The starting design is a 76-residue minibinder made of two long helices, placed against a transcriptional repressor from Actinomycetota, a protein of the kind that switches genes off. The sequence shown for the target may be only one domain of it.

Target sequence: MSIDEVLRAQDFRVTRARTLVWQVLDEAQSHLSAADILQRVHDYDESINSSSVYRALSLFAELELVRETRQGELSTWEPAHDDAVIHLRCELCDITIHFDAPTVNNLRKQVGNITNFTPTSIDVRISGVCESCSSAT
Starting design: QIKIILIIIILTITRRIARRIRRRAEEYVRRRREEEEEEEENEEKEDEEAQALMQAHLAIEYVHKLSKKIIKIILA

Helix 1 of the binder runs past the target's E73 and R70 towards E91. There R19 and R22 form salt bridges with E73, R15 forms one with E91, and A18 rests on E73. Helix 2 carries more of the contact. Its D47, A50 and Q51 meet the target's S50, S51 and R55, while L53, M54, H57 and L58 cover a patch formed by A34, A35, L38 and Y54. E61 hydrogen-bonds to S33 and to the backbone of A34 and A35, and K68 pairs with D94.

The structures and the effects on binding described here are all calculated, and none has been measured, so whether any of these designs really binds is unknown. Each variant starts from the incumbent, the best design so far. A variant predicted to be better becomes the incumbent with all its mutations; otherwise all of them are dropped.

## Variant 1: R22, H57, E61 and L75

Versus the incumbent, the R22K + H57R + E61S + L75H variant is probably the weaker binder. R22 bonds to E73 and S75, H57 lies on Y54 and W77, E61 holds S33, A34 and A35, and L75 rests on T137. The model finds no settled placement for the new side chains. One likely factor is that serine is shorter than glutamate and uncharged, so it may not keep E61's several bonds.

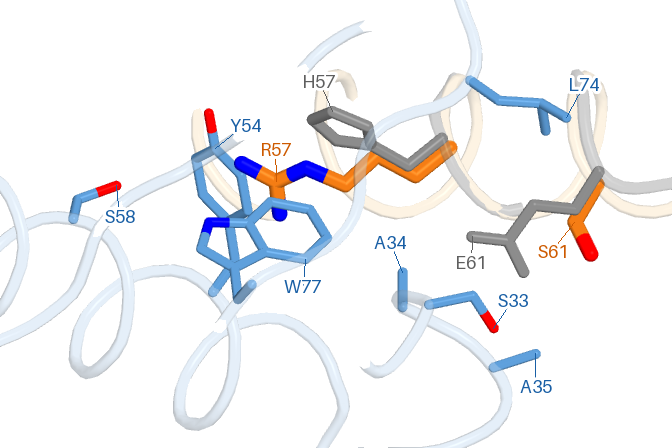
E61S and H57R, laid onto the incumbent's pose, with the old side chains gray, the new ones orange and target residues including S33, A34, Y54 and W77 blue. Each close-up shows one of several predicted models, with close polar atoms joined by dashes; the discussion ignores those that don't recur across predictions.

## Variant 2: D47, A50, L53 and I60

Due to D47N + A50T + L53M + I60T, the interaction is predicted to be undermined. All four sit on helix 2: D47 pairs with R55, A50 fits against S51 and R55, L53 covers Y54, and I60 leans on E73. The new contacts can't be read reliably. Asparagine has no charge to offer R55, which may contribute, but the four mutations are not separated.

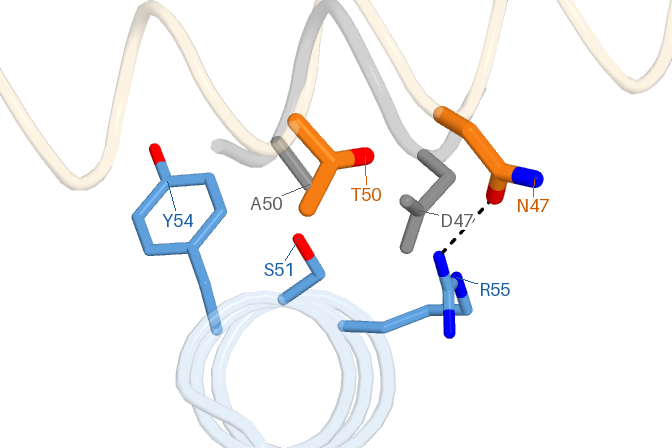
A50T and D47N beside the target's S51, Y54 and R55.

## Variant 3: R22, L53 and K68

Grafting R22L + L53A + K68L onto the incumbent is expected to loosen its grip on the target. R22 and K68 form salt bridges with E73 and D94, and L53 covers Y54. The variant's own contacts remain uncertain. Leucine cannot form a salt bridge, and alanine offers Y54 less surface, so both kinds of loss may matter.

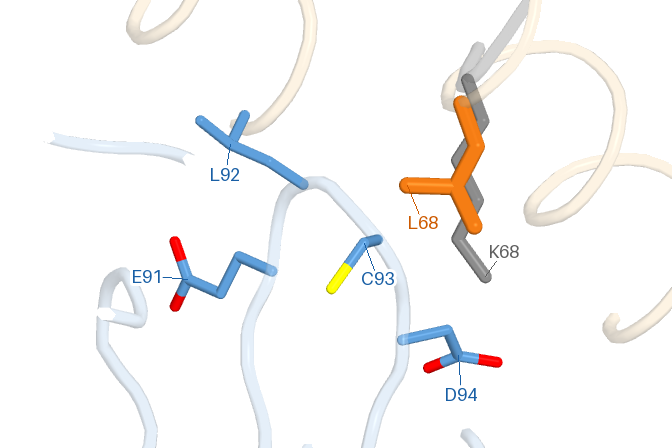
K68L near the target's E91, L92, C93 and D94.

## Variant 4: E43 and H64

With E43D + H64Y in place, the target is predicted to be engaged better than by the incumbent, and both mutations carry forward. H64, on helix 2, only grazes G72 and L74. Y64 packs against L74 and hydrogen-bonds to the backbone of E73. E43 has no steady contact, and D43 merely brushes R55. Tyrosine's mix of aromatic ring and polar group plausibly suits this spot, though the pair was tried together.

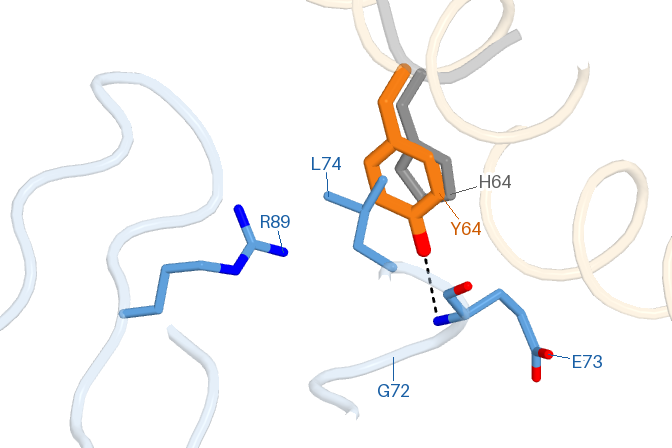
H64Y with the target's G72, E73, L74 and R89.

## Variant 5: R15 and I60

The modeled complex suggests that R15K + I60M, versus the incumbent, loosens binding to the target. R15 on helix 1 forms a salt bridge with E91, and I60 on helix 2 sits against E73. Lysine keeps the positive charge and methionine stays hydrophobic, so simple chemistry does not account for the drop. With no dependable pose for the new side chains, the cause stays open.

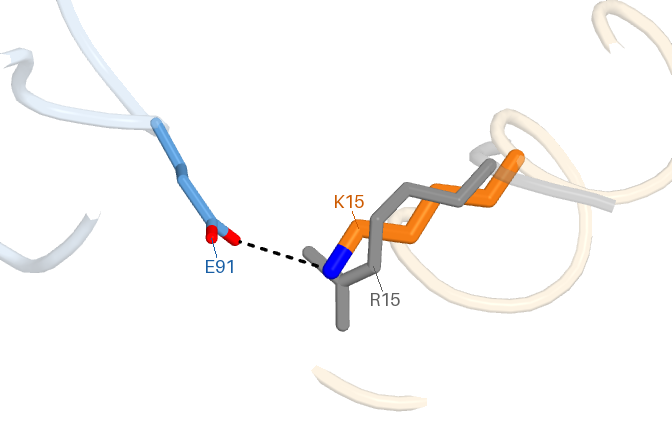
R15K facing the target's E91.

## Variant 6: R22 and E46

Versus the incumbent, the R22T + E46N variant is probably the weaker binder. R22 lies along R70, despite their like charges, and forms a salt bridge with E73. T22 keeps only a hydrogen bond to E73. E46 has no steady contact, and N46 just skims R55. The likely reason is that threonine is short and uncharged, so both the salt bridge and the packing on R70 go.

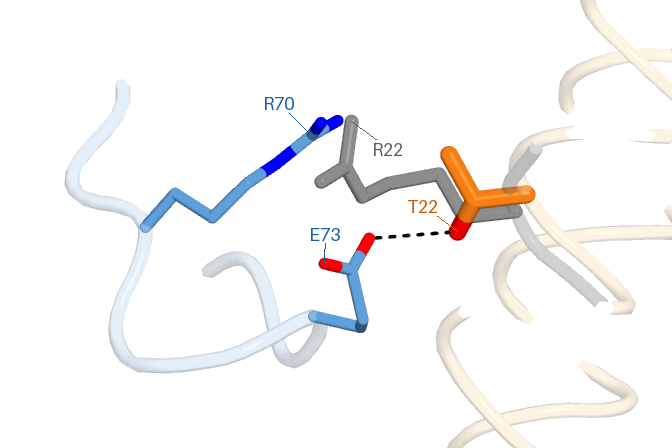
R22T beside the target's R70 and E73.

## Variant 7: R19, R22, D43 and Y64

Due to R19T + R22Y + D43Q + Y64F, the interaction is predicted to be badly undermined. R19 and R22 both pair with E73, and Y64 bonds to that residue's backbone; D43 only grazes R55. The new arrangement is unresolved. Removing two positive charges facing one acidic residue is a plausible cause, and phenylalanine also lacks the polar group that tyrosine has.

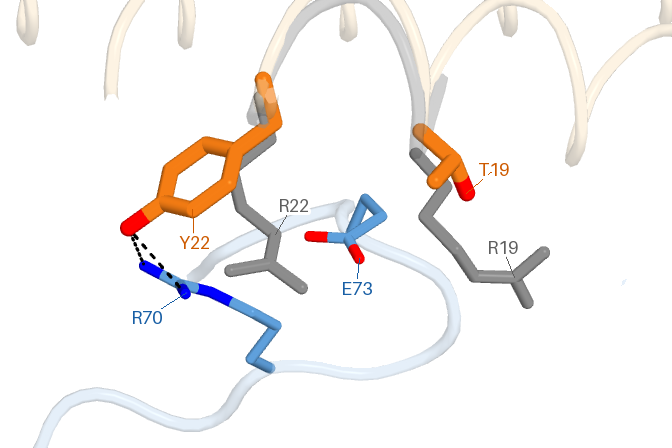
R22Y and R19T with the target's R70 and E73.

## Variant 8: K3, A18, D43 and E61

Grafting K3L + A18F + D43S + E61L onto the incumbent is expected to loosen its grip on the target severely. E61 bonds to S33 and to the backbone of A34 and A35, while A18 is a small residue against E73. K3 touches nothing steadily, and D43 very little. No trustworthy pose emerges. Leucine cannot make E61's hydrogen bonds, which probably contributes.

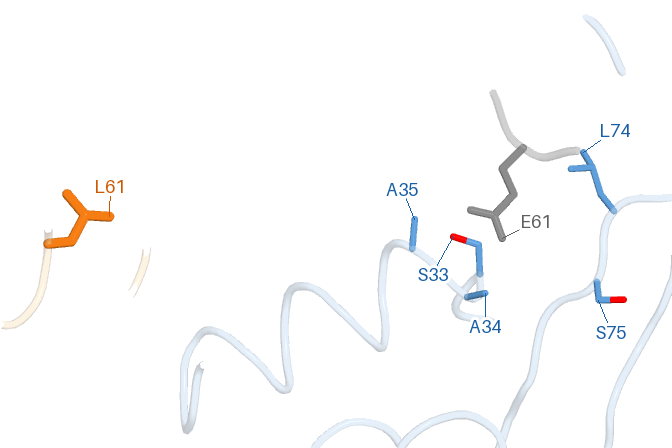
E61L, laid onto the incumbent's pose, with the target's S33, A34, A35, L74 and S75.

## Variant 9: K3 and A50

With K3T + A50E in place, the target is predicted to be engaged worse than by the incumbent. K3 has no steady contact, whereas A50 packs on S51 and R55. A glutamate might in principle attract R55, but it is also much larger than alanine, and crowding may outweigh the charge. The model does not place E50 firmly enough to tell.

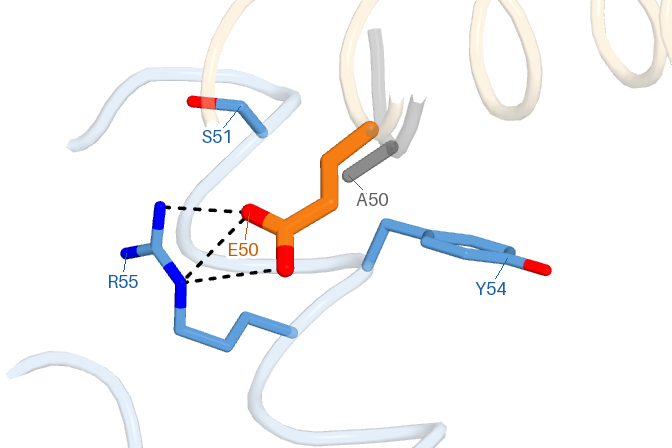
A50E against the target's S51, Y54 and R55.

## Variant 10: Q51, M54 and Y64

The modeled complex suggests that Q51A + M54F + Y64Q, versus the incumbent, loosens binding to the target by a wide margin. Q51 hydrogen-bonds to S50, M54 covers A34, L38, S50 and Y54, and Y64 joins L74 to the backbone of E73. What replaces these contacts is unclear. Alanine's side chain cannot hydrogen-bond to S50, and glutamine has no aromatic ring, so several supports may fail together.

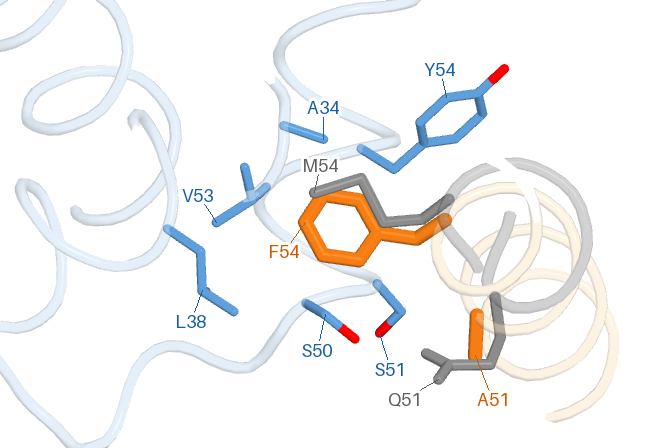
M54F and Q51A near target residues including A34, L38, S50 and Y54.

## Variant 11: R22, E46, Q51 and L53

Versus the incumbent, the R22K + E46V + Q51N + L53N variant is probably the weaker binder, and by a lot. R22 pairs with E73, Q51 bonds to S50, L53 covers Y54, and E46 has no steady contact. The replacements have no clear placement. Lysine keeps R22's charge, so the polar asparagine set against Y54 is a likelier liability, though nothing here isolates it.

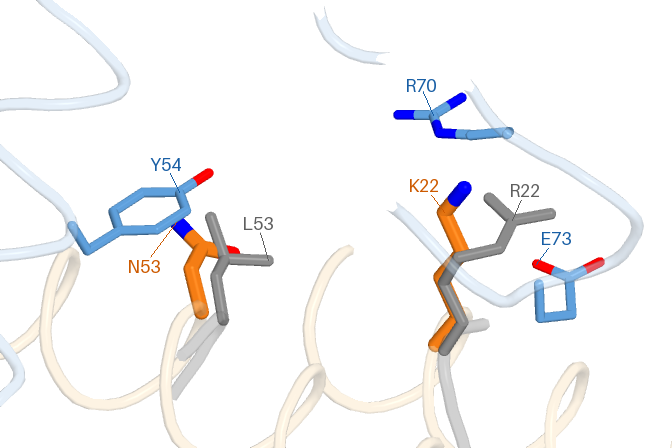
R22K and L53N with the target's Y54, R70 and E73.

## Variant 12: L11, E36, L53 and K68

Due to L11R + E36V + L53M + K68N, the interaction is predicted to be reinforced, and all four mutations carry forward. M53 still covers Y54. N68 gives up the salt bridge with D94 but also K68's like charge near R89. R11 and V36 have no steady contact. Elsewhere, E26 gains a salt bridge with R70 and M54 reaches V53, while R15 loses E91 and I71 loses L92. The gains may outweigh the losses, but the contacts don't single out a mutation.

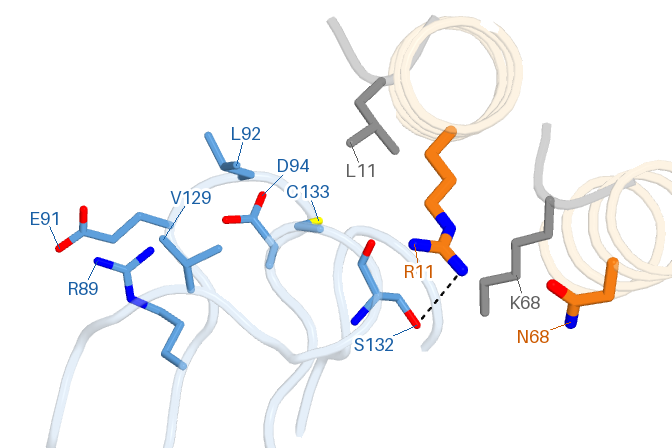
K68N and L11R near target residues including R89, E91, L92 and D94.

## Variant 13: A18 and E46

Grafting A18V + E46R onto the incumbent is expected to loosen its grip on the target. V18 still packs on E73, and R46 brushes R55 as E46 does. The visible damage is elsewhere: R19 loses its salt bridge with E73, and E26 loses the one with R70. R46 also brings a positive charge close to R55, which may be unfavorable.

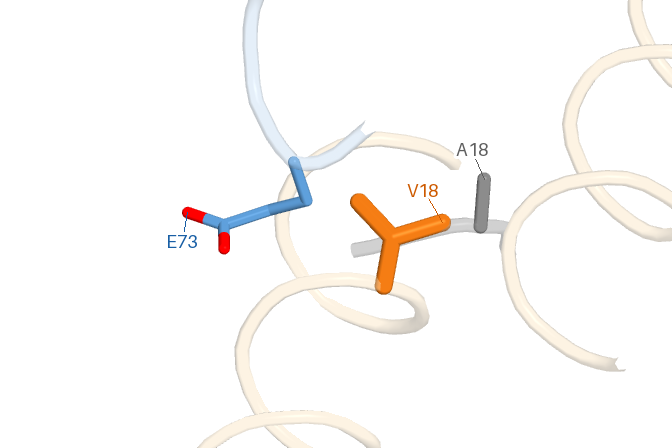
A18V beside the target's E73.

## Variant 14: A18 and E46

With A18Y + E46K in place, the target is predicted to be engaged far worse than by the incumbent. A18 sits on E73, and E46 grazes R55. Neither new side chain settles into a reliable position. Tyrosine is far bulkier than alanine and may not fit between the helix and E73, while K46 puts a positive charge near R55.

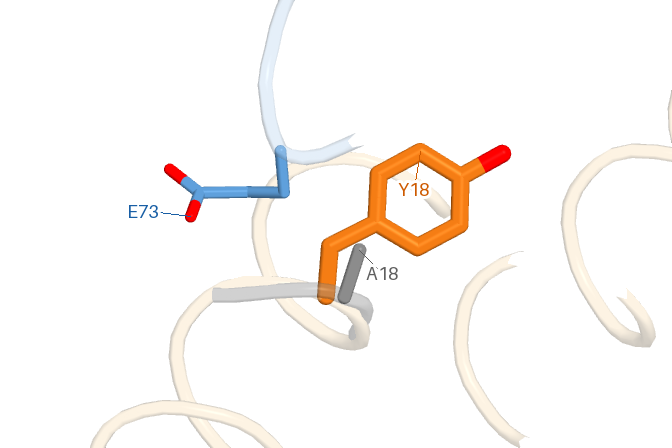
A18Y, laid onto the incumbent's pose, with the target's E73.

## Variant 15: E40 and E61

The modeled complex suggests that E40N + E61D, versus the incumbent, tightens binding to the target, and both mutations carry forward. Position 40 has no steady contact before or after. D61 keeps the hydrogen bond to S33 and packs on A35, but loses the bonds to the backbone of A34 and A35. Meanwhile I7 reaches L92, and R11 packs on E91 and bonds to its backbone. The shorter acid apparently still serves S33, and the new helix 1 contacts may help.

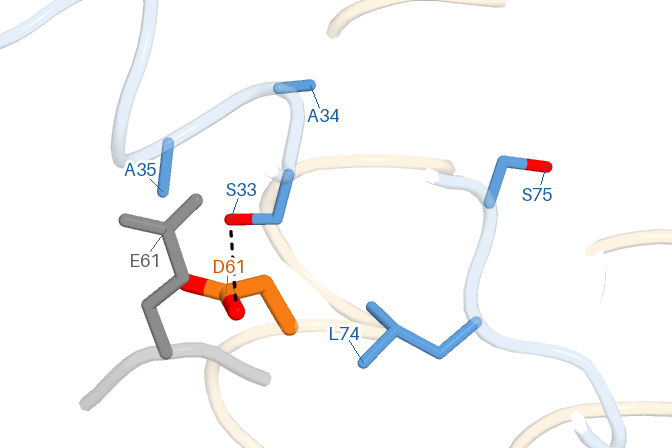
E61D with the target's S33, A34, A35, L74 and S75.

## Variant 16: A18 and R22

Versus the incumbent, the A18K + R22H variant is probably a much weaker binder. K18 still packs on E73. H22 stays on R70 and hydrogen-bonds to R70 and E73, but R22's salt bridge with E73 and its bond to S75 are gone. Y64 also lets go of E73. Histidine is shorter than arginine and often uncharged, which would fit the loss.

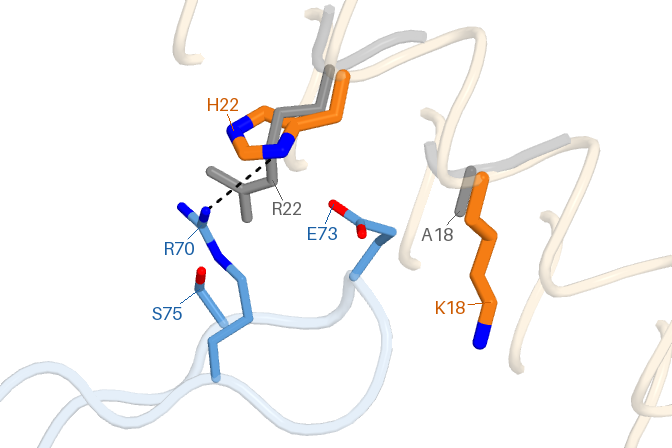
R22H and A18K near the target's R70, E73 and S75.

## Variant 17: A18, M53, M54 and H57

Due to A18R + M53W + M54L + H57L, the interaction is predicted to be heavily undermined. R18 and W53 keep their neighbors, E73 and Y54. L54 holds S50 and Y54 but loses A34, L38 and V53, and L57 loses W77. On helix 1, I4, I7 and R11 lose T137, L92 and E91. Leucine is shorter than methionine, which may explain M54's narrower reach.

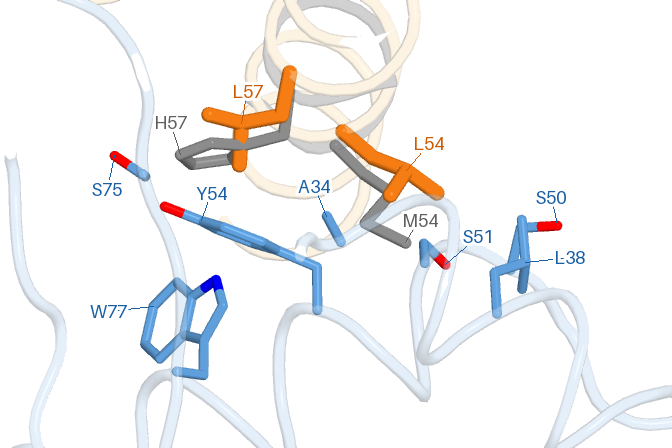
M54L and H57L with target residues including A34, L38, Y54 and W77.

## Variant 18: M53 and L58

Grafting M53I + L58W onto the incumbent is expected to loosen its grip on the target. I53 still covers Y54. W58 stays on A35 but loses A34 and L38, and M54 loses L38 too. D61 now lies close to D36, another acid. Tryptophan's bulk probably disturbs the close fit that L58 has here.

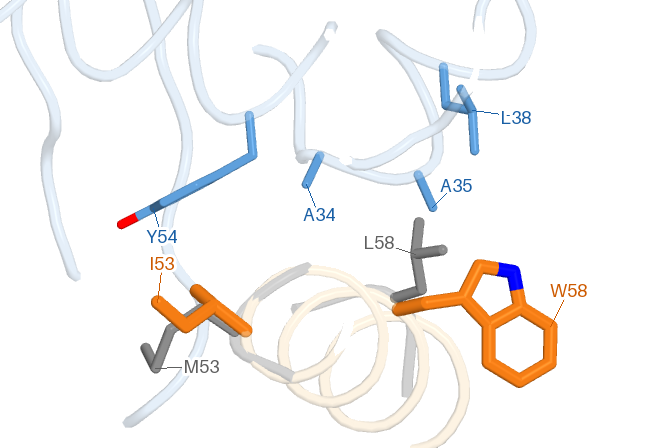
L58W and M53I against the target's A34, A35, L38 and Y54.

## Variant 19: Q1, E27 and E49

With Q1N + E27D + E49F in place, the target is predicted to be engaged better than by the incumbent, and all three mutations carry forward. None of these positions touches the target steadily, before or after. Q51 gains a hydrogen bond to the backbone of S51, while R11 lets go of E91 and L92. These contacts don't really explain the gain.

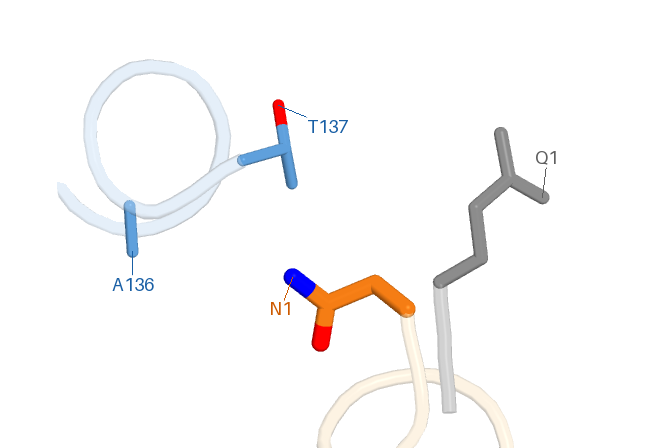
Q1N near the target's A136 and T137.

## The final design

The last incumbent is the overall best, and it is predicted to bind far better than the starting design. It carries L11R, H64Y, L53M, E61D and K68N, along with Q1N, E27D, E36V, E40N, E43D and E49F, which have little or no steady contact with the target.

Final design: NIKIILIIIIRTITRRIARRIRRRAEDYVRRRREEVEEENENDEKEDEFAQAMMQAHLAIDYVYKLSNKIIKIILA

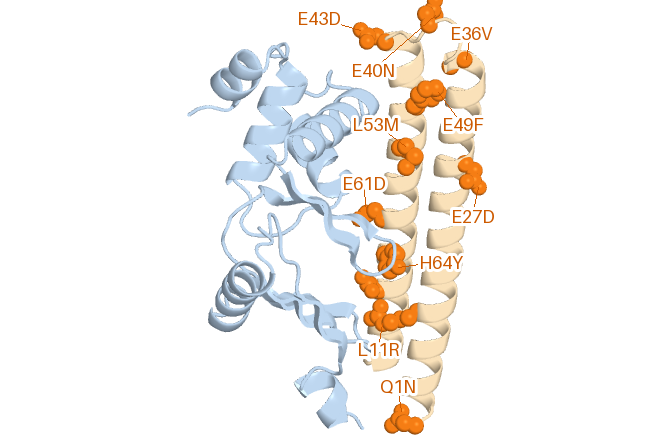
The whole final complex, with the target pale blue, the binder pale orange and the side chains that differ from the start as orange spheres.

## What this target wants from a binder

The predictions favor arginine at binder positions 19 and 22, facing the target's E73. Every replacement tried at R22, lysine and histidine included, comes with a weaker prediction, though always alongside other mutations. Between them, A18 is best left small: valine, phenylalanine, tyrosine, lysine and arginine all sit in losing variants.

On helix 2, the patch of A34, A35, L38 and Y54 calls for flexible or compact hydrophobic side chains, with M54 and L58 as the best supported. Position 53 accepts leucine or methionine; L53M appears in both a losing and a winning group, so its own effect is unknown. A50 should stay small beside S51 and R55, and Q51 should keep its bond to S50.

Position 61 wants a short acid for S33, since serine and leucine both fall in losing groups. Position 64 favors tyrosine, which can pack on L74 and bond to the backbone of E73. What to avoid is bulk at positions 18, 50 and 58, and the loss of positive charge opposite E73. The salt bridge from K68 to D94 seems dispensable, at least in the company of the other changes made with it.